# Reshaping a minibinder for Pseudomonas valyl-tRNA synthetase

The target is a Pseudomonas protein annotated as valyl-tRNA synthetase, and the sequence used here may be only part of it. Its binding site is almost entirely helical, with methionines and aromatic side chains mixed among charged residues.

Target sequence: MRKTWIALMPLVIAGVAHSAQAKELATQDQYMCSWGAGTAARAQELKLSGVSLYAARQKIQVYKFAKSWMRMMALGITEQTYDSPSRFKPTAVRQSFYEDCVRYKLARK

The starting binder, 72 residues long: NSEEYRLRIFERFLEEAREEVEEEEEEDDDSSSSLSSETIEKVLRKIDLFMFFNKGSGSRSLVRRFLRLLAQ

Computed backbone of the complex, before any changes:
């Protein structure tokens, strides 16, 4: 029978197996999660500053987005942010949003 | 009525995503192809992320209707 020792060249694999969630998101998914996190952080800044949801919506309506659908997504993120009772710092919201987004995208695989 | 507003935003988002898909196909050399698999994947990624933001149950019916229109 053939020798199987040729198949025993996966030295690097053992080290990678201990990497928790070393999966890579596609570049577009990373971009969108980062963009959404920034948008959520900005909405949190407005919320903590006492800006009403109505006023926040108006700011988004006049803001110039790179793509027209980004405005709609920003409106949705802002609704979710204001609907949350969270008073965490915007930087914490950015981080948690990004991590949640990444987990969501990976779980969908 | 926050849920109603979010559904209107989502509906508008789907229309604008369809419009962007049509614009990208016009910019490609192969303009006779209505939708490429790459363009469809881009739209699905945007929808998937929007579903993450909008956890309301009404969004699923709108997504199904949009996907049927896209498959025409």
């Amino acid at each position: 029978m053939r020798k199987t020792w040729i198949a025993l060249m996966p030295l690097v694999i053992a080290g990678v197996a201990h990497s928790a969630q070393a999966k890579e998101l596609a570049t577009q998914d990373q971009y969108m999660c980062s963009w959404g996190a920034g948008t959520a952080a900005r909405a949190q800044e407005l919320k903590l500053s006492g800006v009403s949801l109505y006023a926040a919506r108006q700011k988004i309506q006049v803001y110039k987005f790179a793509k027209s659908w980004m405005r709609m997504m920003a409106l949705g993120i802002t609704e979710q942010t204001y609907d949350s009772p969270s008073r965490f710092k915007p930087t914490a919201v950015r981080q948690s949003f990004y991590e949640d987004c990444v987990r969501y995208k990976l779980a969908r695989k | 009525n926050s849920e109603e507003y979010r559904l209107r935003i989502f509906e508008r988002f789907l229309e604008e995503a369809r419009e962007e898909v049509e614009e990208e196909e016009e910019e490609d050399d192969d303009s006779s192809s209505s939708l490429s698999s790459e363009t469809i994947e881009k739209v699905l990624r945007k929808i998937d992320l929007f579903m993450f933001f909008n956890k309301g149950s009404g969004s699923r019916s709108l997504v199904r209707r949009f996907l049927r229109l896209l498959a025409q």

Every structure and every verdict on binding here comes from computation, not measurement.

The binder's first helix runs along target residues that include K67, W69, M72, L75 and E79. Its second helix also meets target W69, and extends across M73, I77 and F97 to Y104, K105 and R108. Each variant is built from the best design so far, the incumbent, and its replacements are carried forward only if it beats that design.

## F52->W

Binder F52, in the second helix, rests against target F97, D100, C101 and Y104. Against the incumbent, the tryptophan variant roughly ties on predicted affinity and is not kept.

W52 touches the same residues, while elsewhere binder R6 gains a salt bridge to target E79. There seems to be room for a larger ring, but little reward for it.

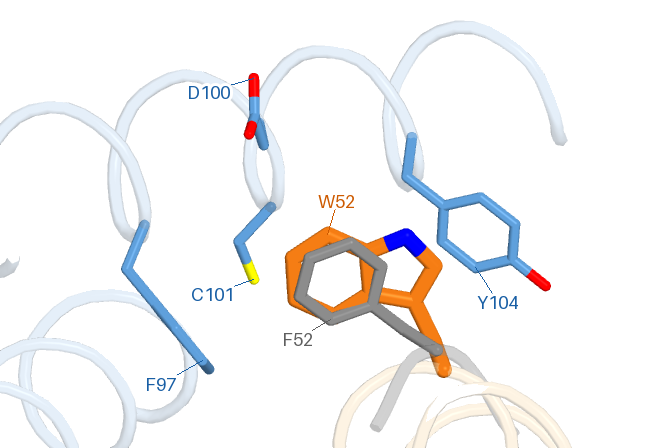
F52->W, with the old side chain in gray, the new one in orange, and target F97, D100, C101 and Y104 in blue. Dashes in these pictures mark polar contacts in a single prediction; the discussion ignores those that don't recur across predictions.

## D48->I

Binder D48, also in the second helix, hydrogen-bonds to target Y104 and forms salt bridges with K105 and R108. Isoleucine in its place is predicted to disfavor binding.

The variant cannot be placed reliably on the target, so its contacts are unknown. A hydrocarbon side chain can make neither kind of polar bond, which probably explains the loss.

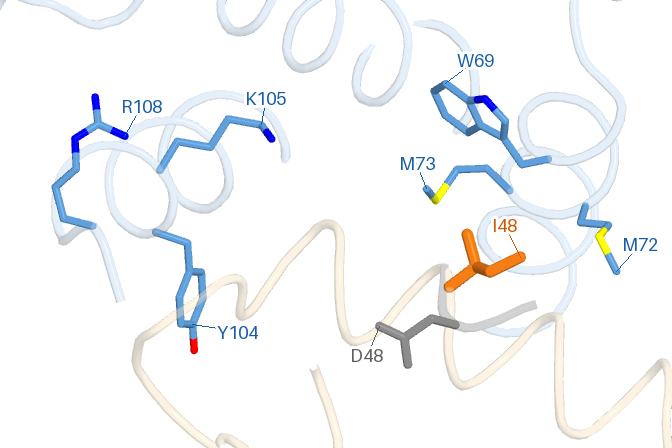
D48->I, shown with target residues including Y104, K105 and R108.

## E20->A/F53->Y

In the binder's first helix, E20 lies against target K67 and hydrogen-bonds to W69. In the second, F53 sits on target M73, I77 and F97. With alanine and tyrosine in these respective places, the binder is expected to hold the target more loosely.

No dependable structure emerges. Alanine removes a hydrogen-bonding group and tyrosine brings a hydroxyl into greasy surroundings, so either could be responsible.

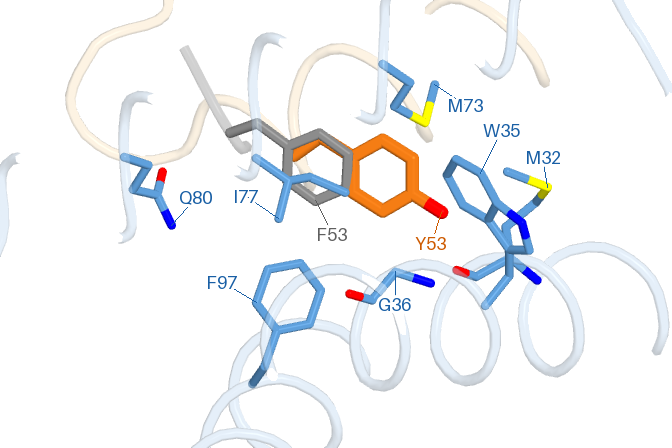
F53->Y, laid onto the incumbent's pose near target M73, I77 and F97.

## R6->Y/F53->Y

Here tyrosine replaces both binder R6, which touches target E79 from the first helix, and binder F53, on the target's M73, I77 and F97 patch. The variant shows poorer predicted binding.

Its geometry is uncertain. Suspicion falls on the recurring F53->Y, though removing a positive charge beside target E79 could also cost something.

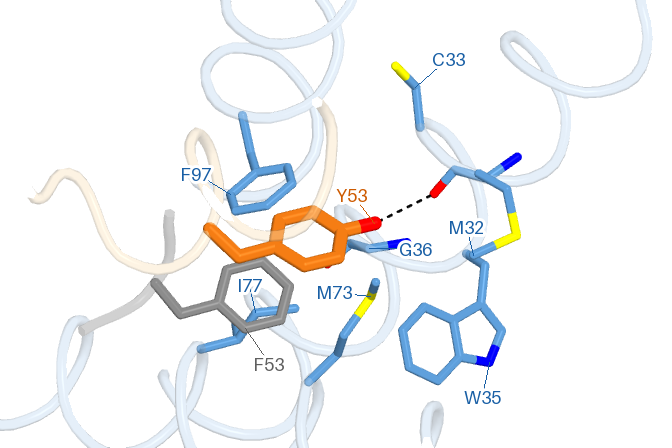
F53->Y among target residues including W35, M73, I77 and F97.

## E20->N

Binder E20, the neighbor of target K67 and W69, now changes alone. For the asparagine variant, the computed strength of binding shrinks.

There is no trustworthy pose to inspect, but the single replacement shows that this position matters to the prediction. Asparagine is shorter and uncharged, so it may both fall short of target W69 and lose the attraction to K67.

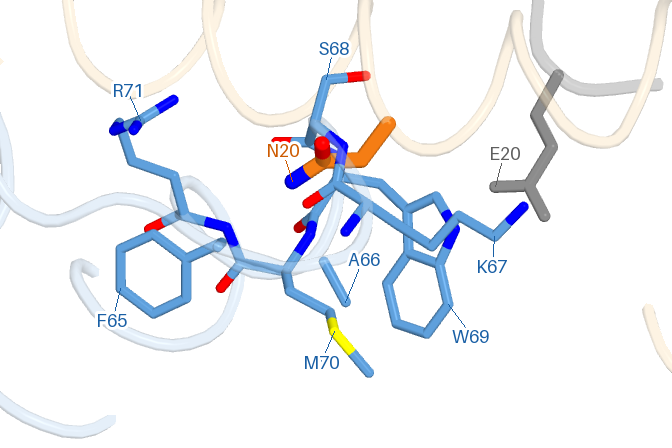
E20->N, overlaid on the incumbent's pose beside target K67, S68 and W69.

## F13->M/D48->V

Binder F13, in the first helix, nestles against target W69, M72 and M73, while binder D48 pairs with target K105 and R108. With methionine at 13 and valine at 48, modelled binding appears diminished.

The new contacts are unresolved. Valine removes the same charge that isoleucine did, which could be enough, so the effect of losing the F13 ring cannot be separated out.

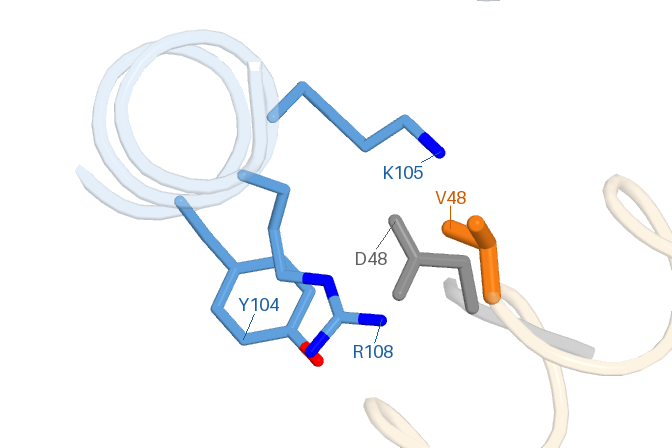
D48->V, laid onto the incumbent's pose with target Y104, K105 and R108.

## R6->H/K46->N

Binder R6 contacts target E79, and binder K46, in the second helix, leans on target W69. Against the incumbent, the variant with H6 and N46 loses on predicted affinity.

Both replacements shorten a long, positively charged side chain, and might leave it out of reach of its partner. Without a reliable pose or a single replacement to compare, the cause stays open.

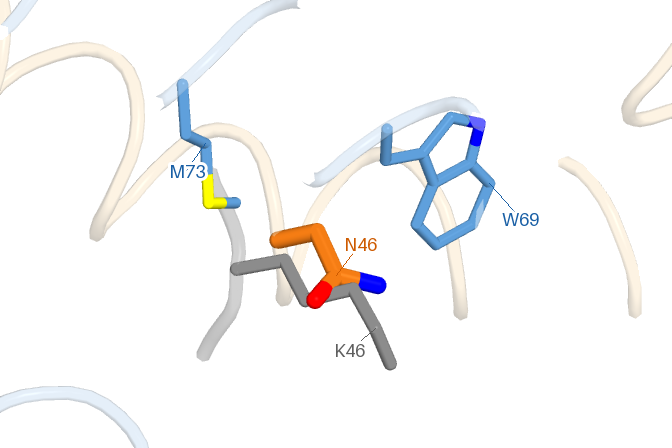
K46->N, shown with target W69 and M73.

## F13->Y

This replacement adds only a hydroxyl to binder F13, the ring that meets target W69, M72 and M73. It is predicted to disfavor binding.

Where the tyrosine would settle is unclear. A plausible reading is that this largely nonpolar spot has no space or hydrogen-bond partner for the extra group.

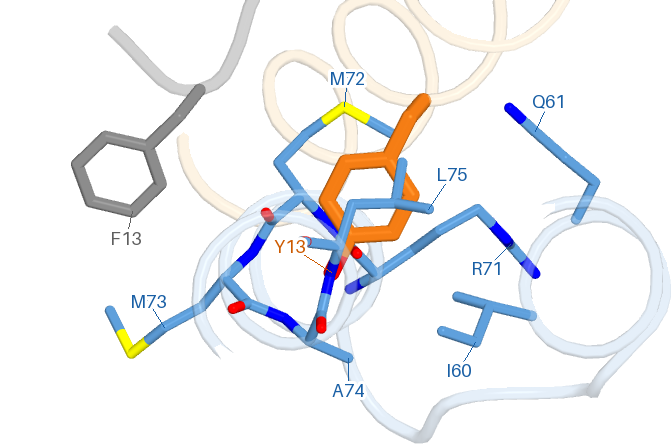
F13->Y, superimposed on the incumbent's pose near target M72, M73 and L75.

## I9->L/D48->E

Binder I9, in the first helix, touches target M72 and L75, and binder D48 bonds with target Y104, K105 and R108. With leucine and glutamate in their places, the binder is expected to bind about as before, so the incumbent stays.

The pose is uncertain despite the tie. Leucine stays hydrophobic and glutamate stays negative, which fits the idea that charge matters more than exact length at position 48.

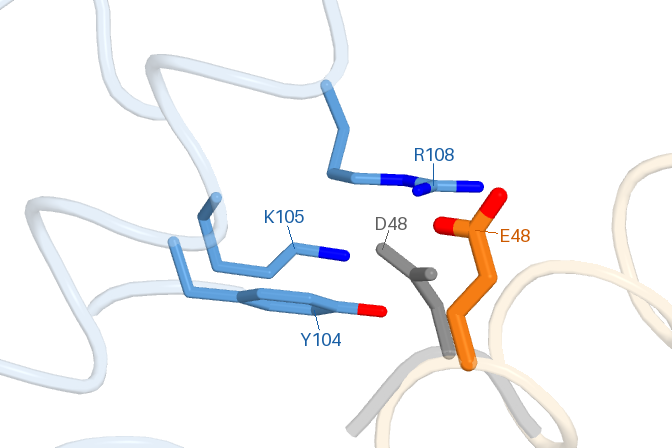
D48->E beside target Y104, K105 and R108.

## E16->D/F53->Y

Binder E16, in the first helix, lies against target S68 and W69. It is shortened to aspartate, while binder F53, on target M73, I77 and F97, becomes tyrosine. The variant shows poorer computed binding.

No firm contacts can be assigned. Every variant containing F53->Y has fallen behind, which suggests the hydroxyl is unwelcome, although none tests it alone.

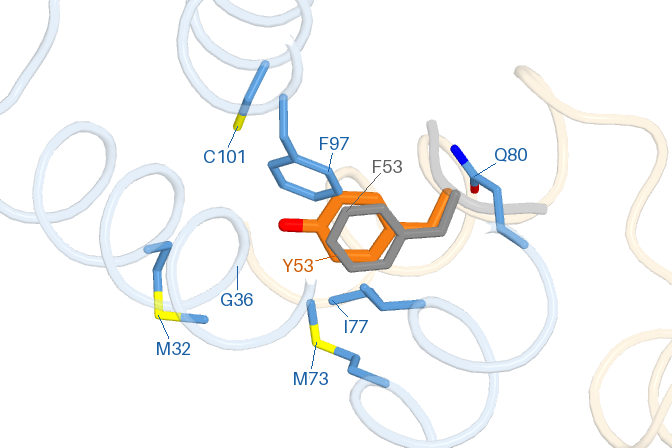
F53->Y with target residues including M73, I77, Q80 and F97.

## K46->V/F52->A

Both side chains get smaller: binder K46, which rests on target W69, and binder F52, which covers target F97, D100, C101 and Y104. For this variant, the predicted strength of binding drops.

The model gives no settled arrangement. Since tryptophan is tolerated at 52, alanine may simply cover too little surface, but K46->V could contribute as well.

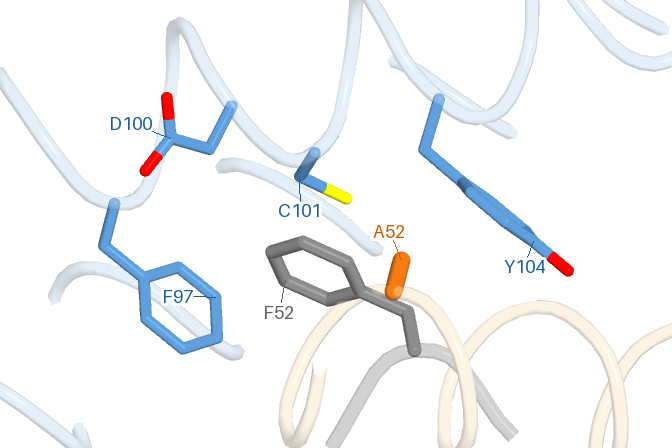
F52->A, shown with target F97, D100, C101 and Y104.

## E16->L

Binder E16 touches target S68 and W69 without forming a salt bridge. In the presence of leucine, modelled binding appears enhanced, and this variant becomes the incumbent.

L16 keeps those neighbors and also reaches target M72. A nonpolar side chain probably suits the tryptophan and methionine better than a carboxylate, which is costly to shield from water when it has no opposite charge to pair with.

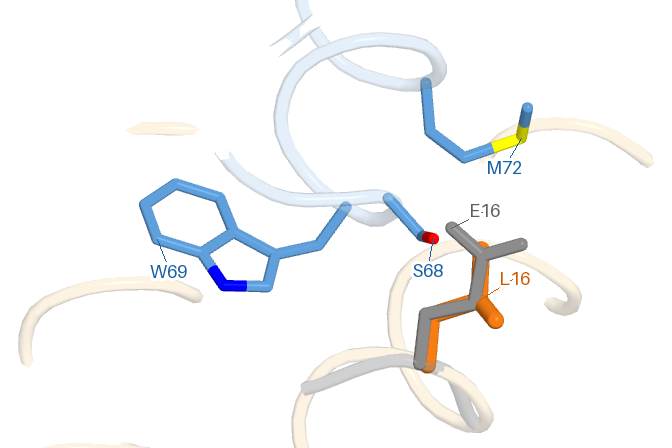
E16->L next to target S68, W69 and M72.

## E20->K

In the new incumbent, binder E20 forms a salt bridge with target K67 as well as its hydrogen bond to W69. Lysine reverses its charge. Against the incumbent, this variant loses heavily on predicted affinity.

Its placement is unreliable, but the likely trouble is that attraction to target K67 turns into repulsion. That agrees with the alanine and asparagine variants, which also give up the negative charge.

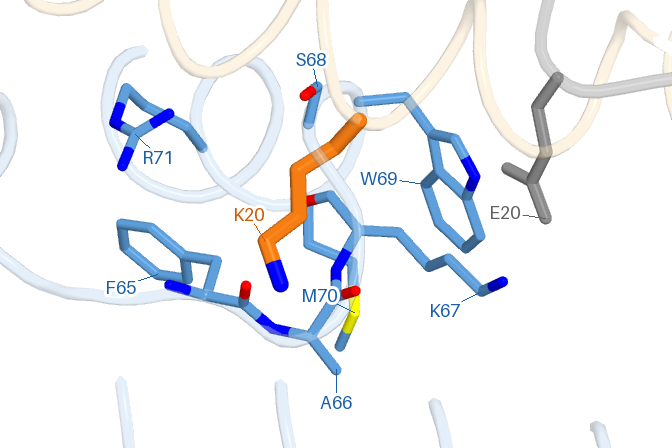
E20->K, laid onto the incumbent's pose near target K67, S68 and W69.

## S2->R/A17->L

Both positions belong to the binder's first helix: S2 makes no lasting contact with the target, and A17 only grazes target W69. Together, arginine and leucine are predicted to favor binding strongly, and they join L16 in the incumbent.

R2 forms salt bridges with target E79 and D83, hydrogen-bonds to the E79 backbone and touches L53, though it also comes near the positive R57. L17 now presses against target W69, while binder I9 loses contact with target M72. Both replacements appear to put underused positions to work, and neither can be given the credit alone.

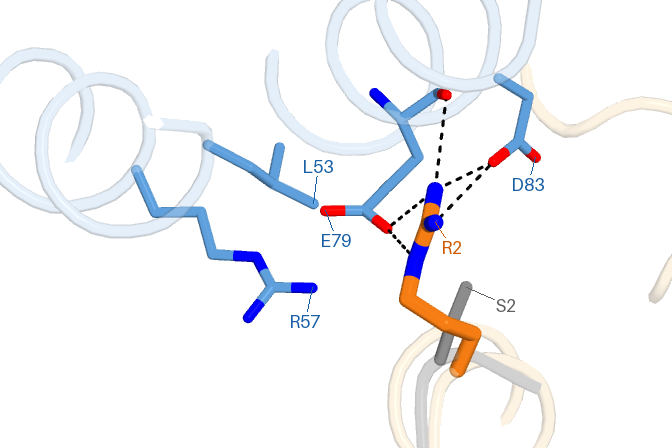
S2->R with target L53, R57, E79 and D83.

## L17->Y/F53->I

Binder L17 sits on target W69. Binder F53 now contacts target W35, G36, M73, I77 and F97, with a backbone hydrogen bond to Q80. With tyrosine at 17 and isoleucine at 53, the binder is expected to bind far more loosely, and the incumbent stands.

There is no credible pose to show why. Isoleucine may fill the phenylalanine's space poorly, tyrosine may be too bulky beside target W69, or both.

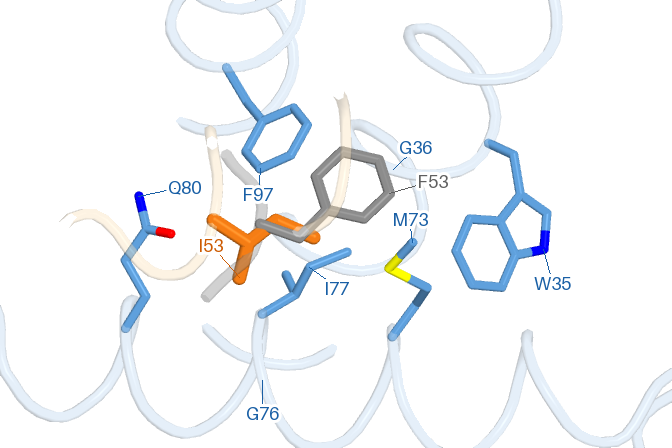
F53->I among target residues including W35, M73, I77 and F97.

## N54->A/K55->P

In the loop after the binder's second helix, N54 just brushes target G76 and K55 rests on target Q80. The variant with A54 and P55 shows better predicted binding and becomes the incumbent.

A54 settles against target G76, and P55 keeps the Q80 contact. Nearby, binder F53 gains target C101 while binder F52 loses target F97. The small alanine may fit more closely against glycine, and proline may stiffen the loop, but their effects are not separated.

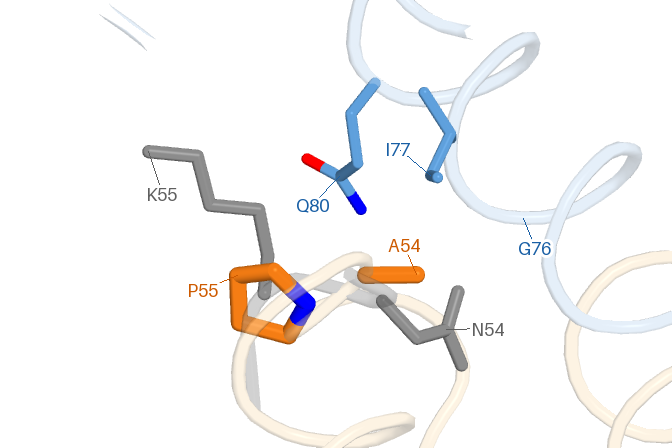
N54->A/K55->P beside target G76, I77 and Q80.

## The resulting design

The best design overall carries S2->R/E16->L/A17->L/N54->A/K55->P. Its predicted binding is far better than the starting binder's, and its interface is modelled with confidence.

Final sequence: NREEYRLRIFERFLELLREEVEEEEEEDDDSSSSLSSETIEKVLRKIDLFMFFAPGSGSRSLVRRFLRLLAQ

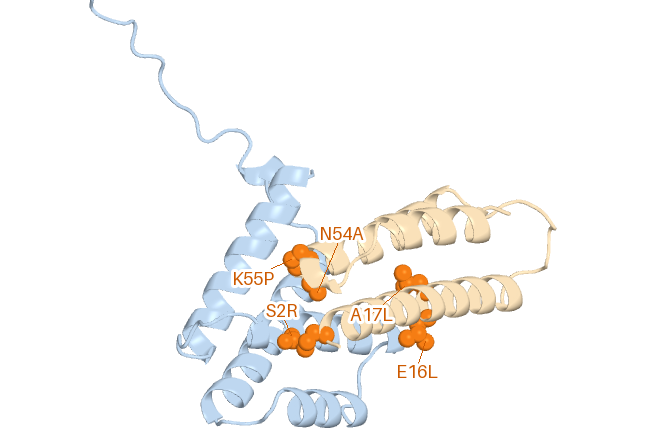
The whole final complex, with the target in pale blue, the binder in pale orange, and side chains that differ from the start as orange spheres.

## What this target wants from a binder

The predictions favor nonpolar cover around target W69, M72 and M73. Binder F13, L16 and L17 supply it, alongside L49 and F50, which were never varied. They also favor phenylalanine at binder 53, against target W35, M73, I77 and F97, and a large aromatic at 52, where phenylalanine and tryptophan do about equally well. In the adjoining loop, A54 and P55 are favored as a pair.

Around that core, the predictions favor complementary charges: binder E20 facing target K67, an acidic residue at 48 facing target R108, and, as introduced together with L17, binder R2 facing target E79 and D83.

The clearest things to avoid are removing the negative charge at binder 20 or 48, reversing it at 20, and adding a hydroxyl to F13. Tyrosine or isoleucine at 53, tyrosine at 17, alanine at 52 and the replacements tried at R6 and K46 also look unfavorable, though that evidence comes only from paired changes.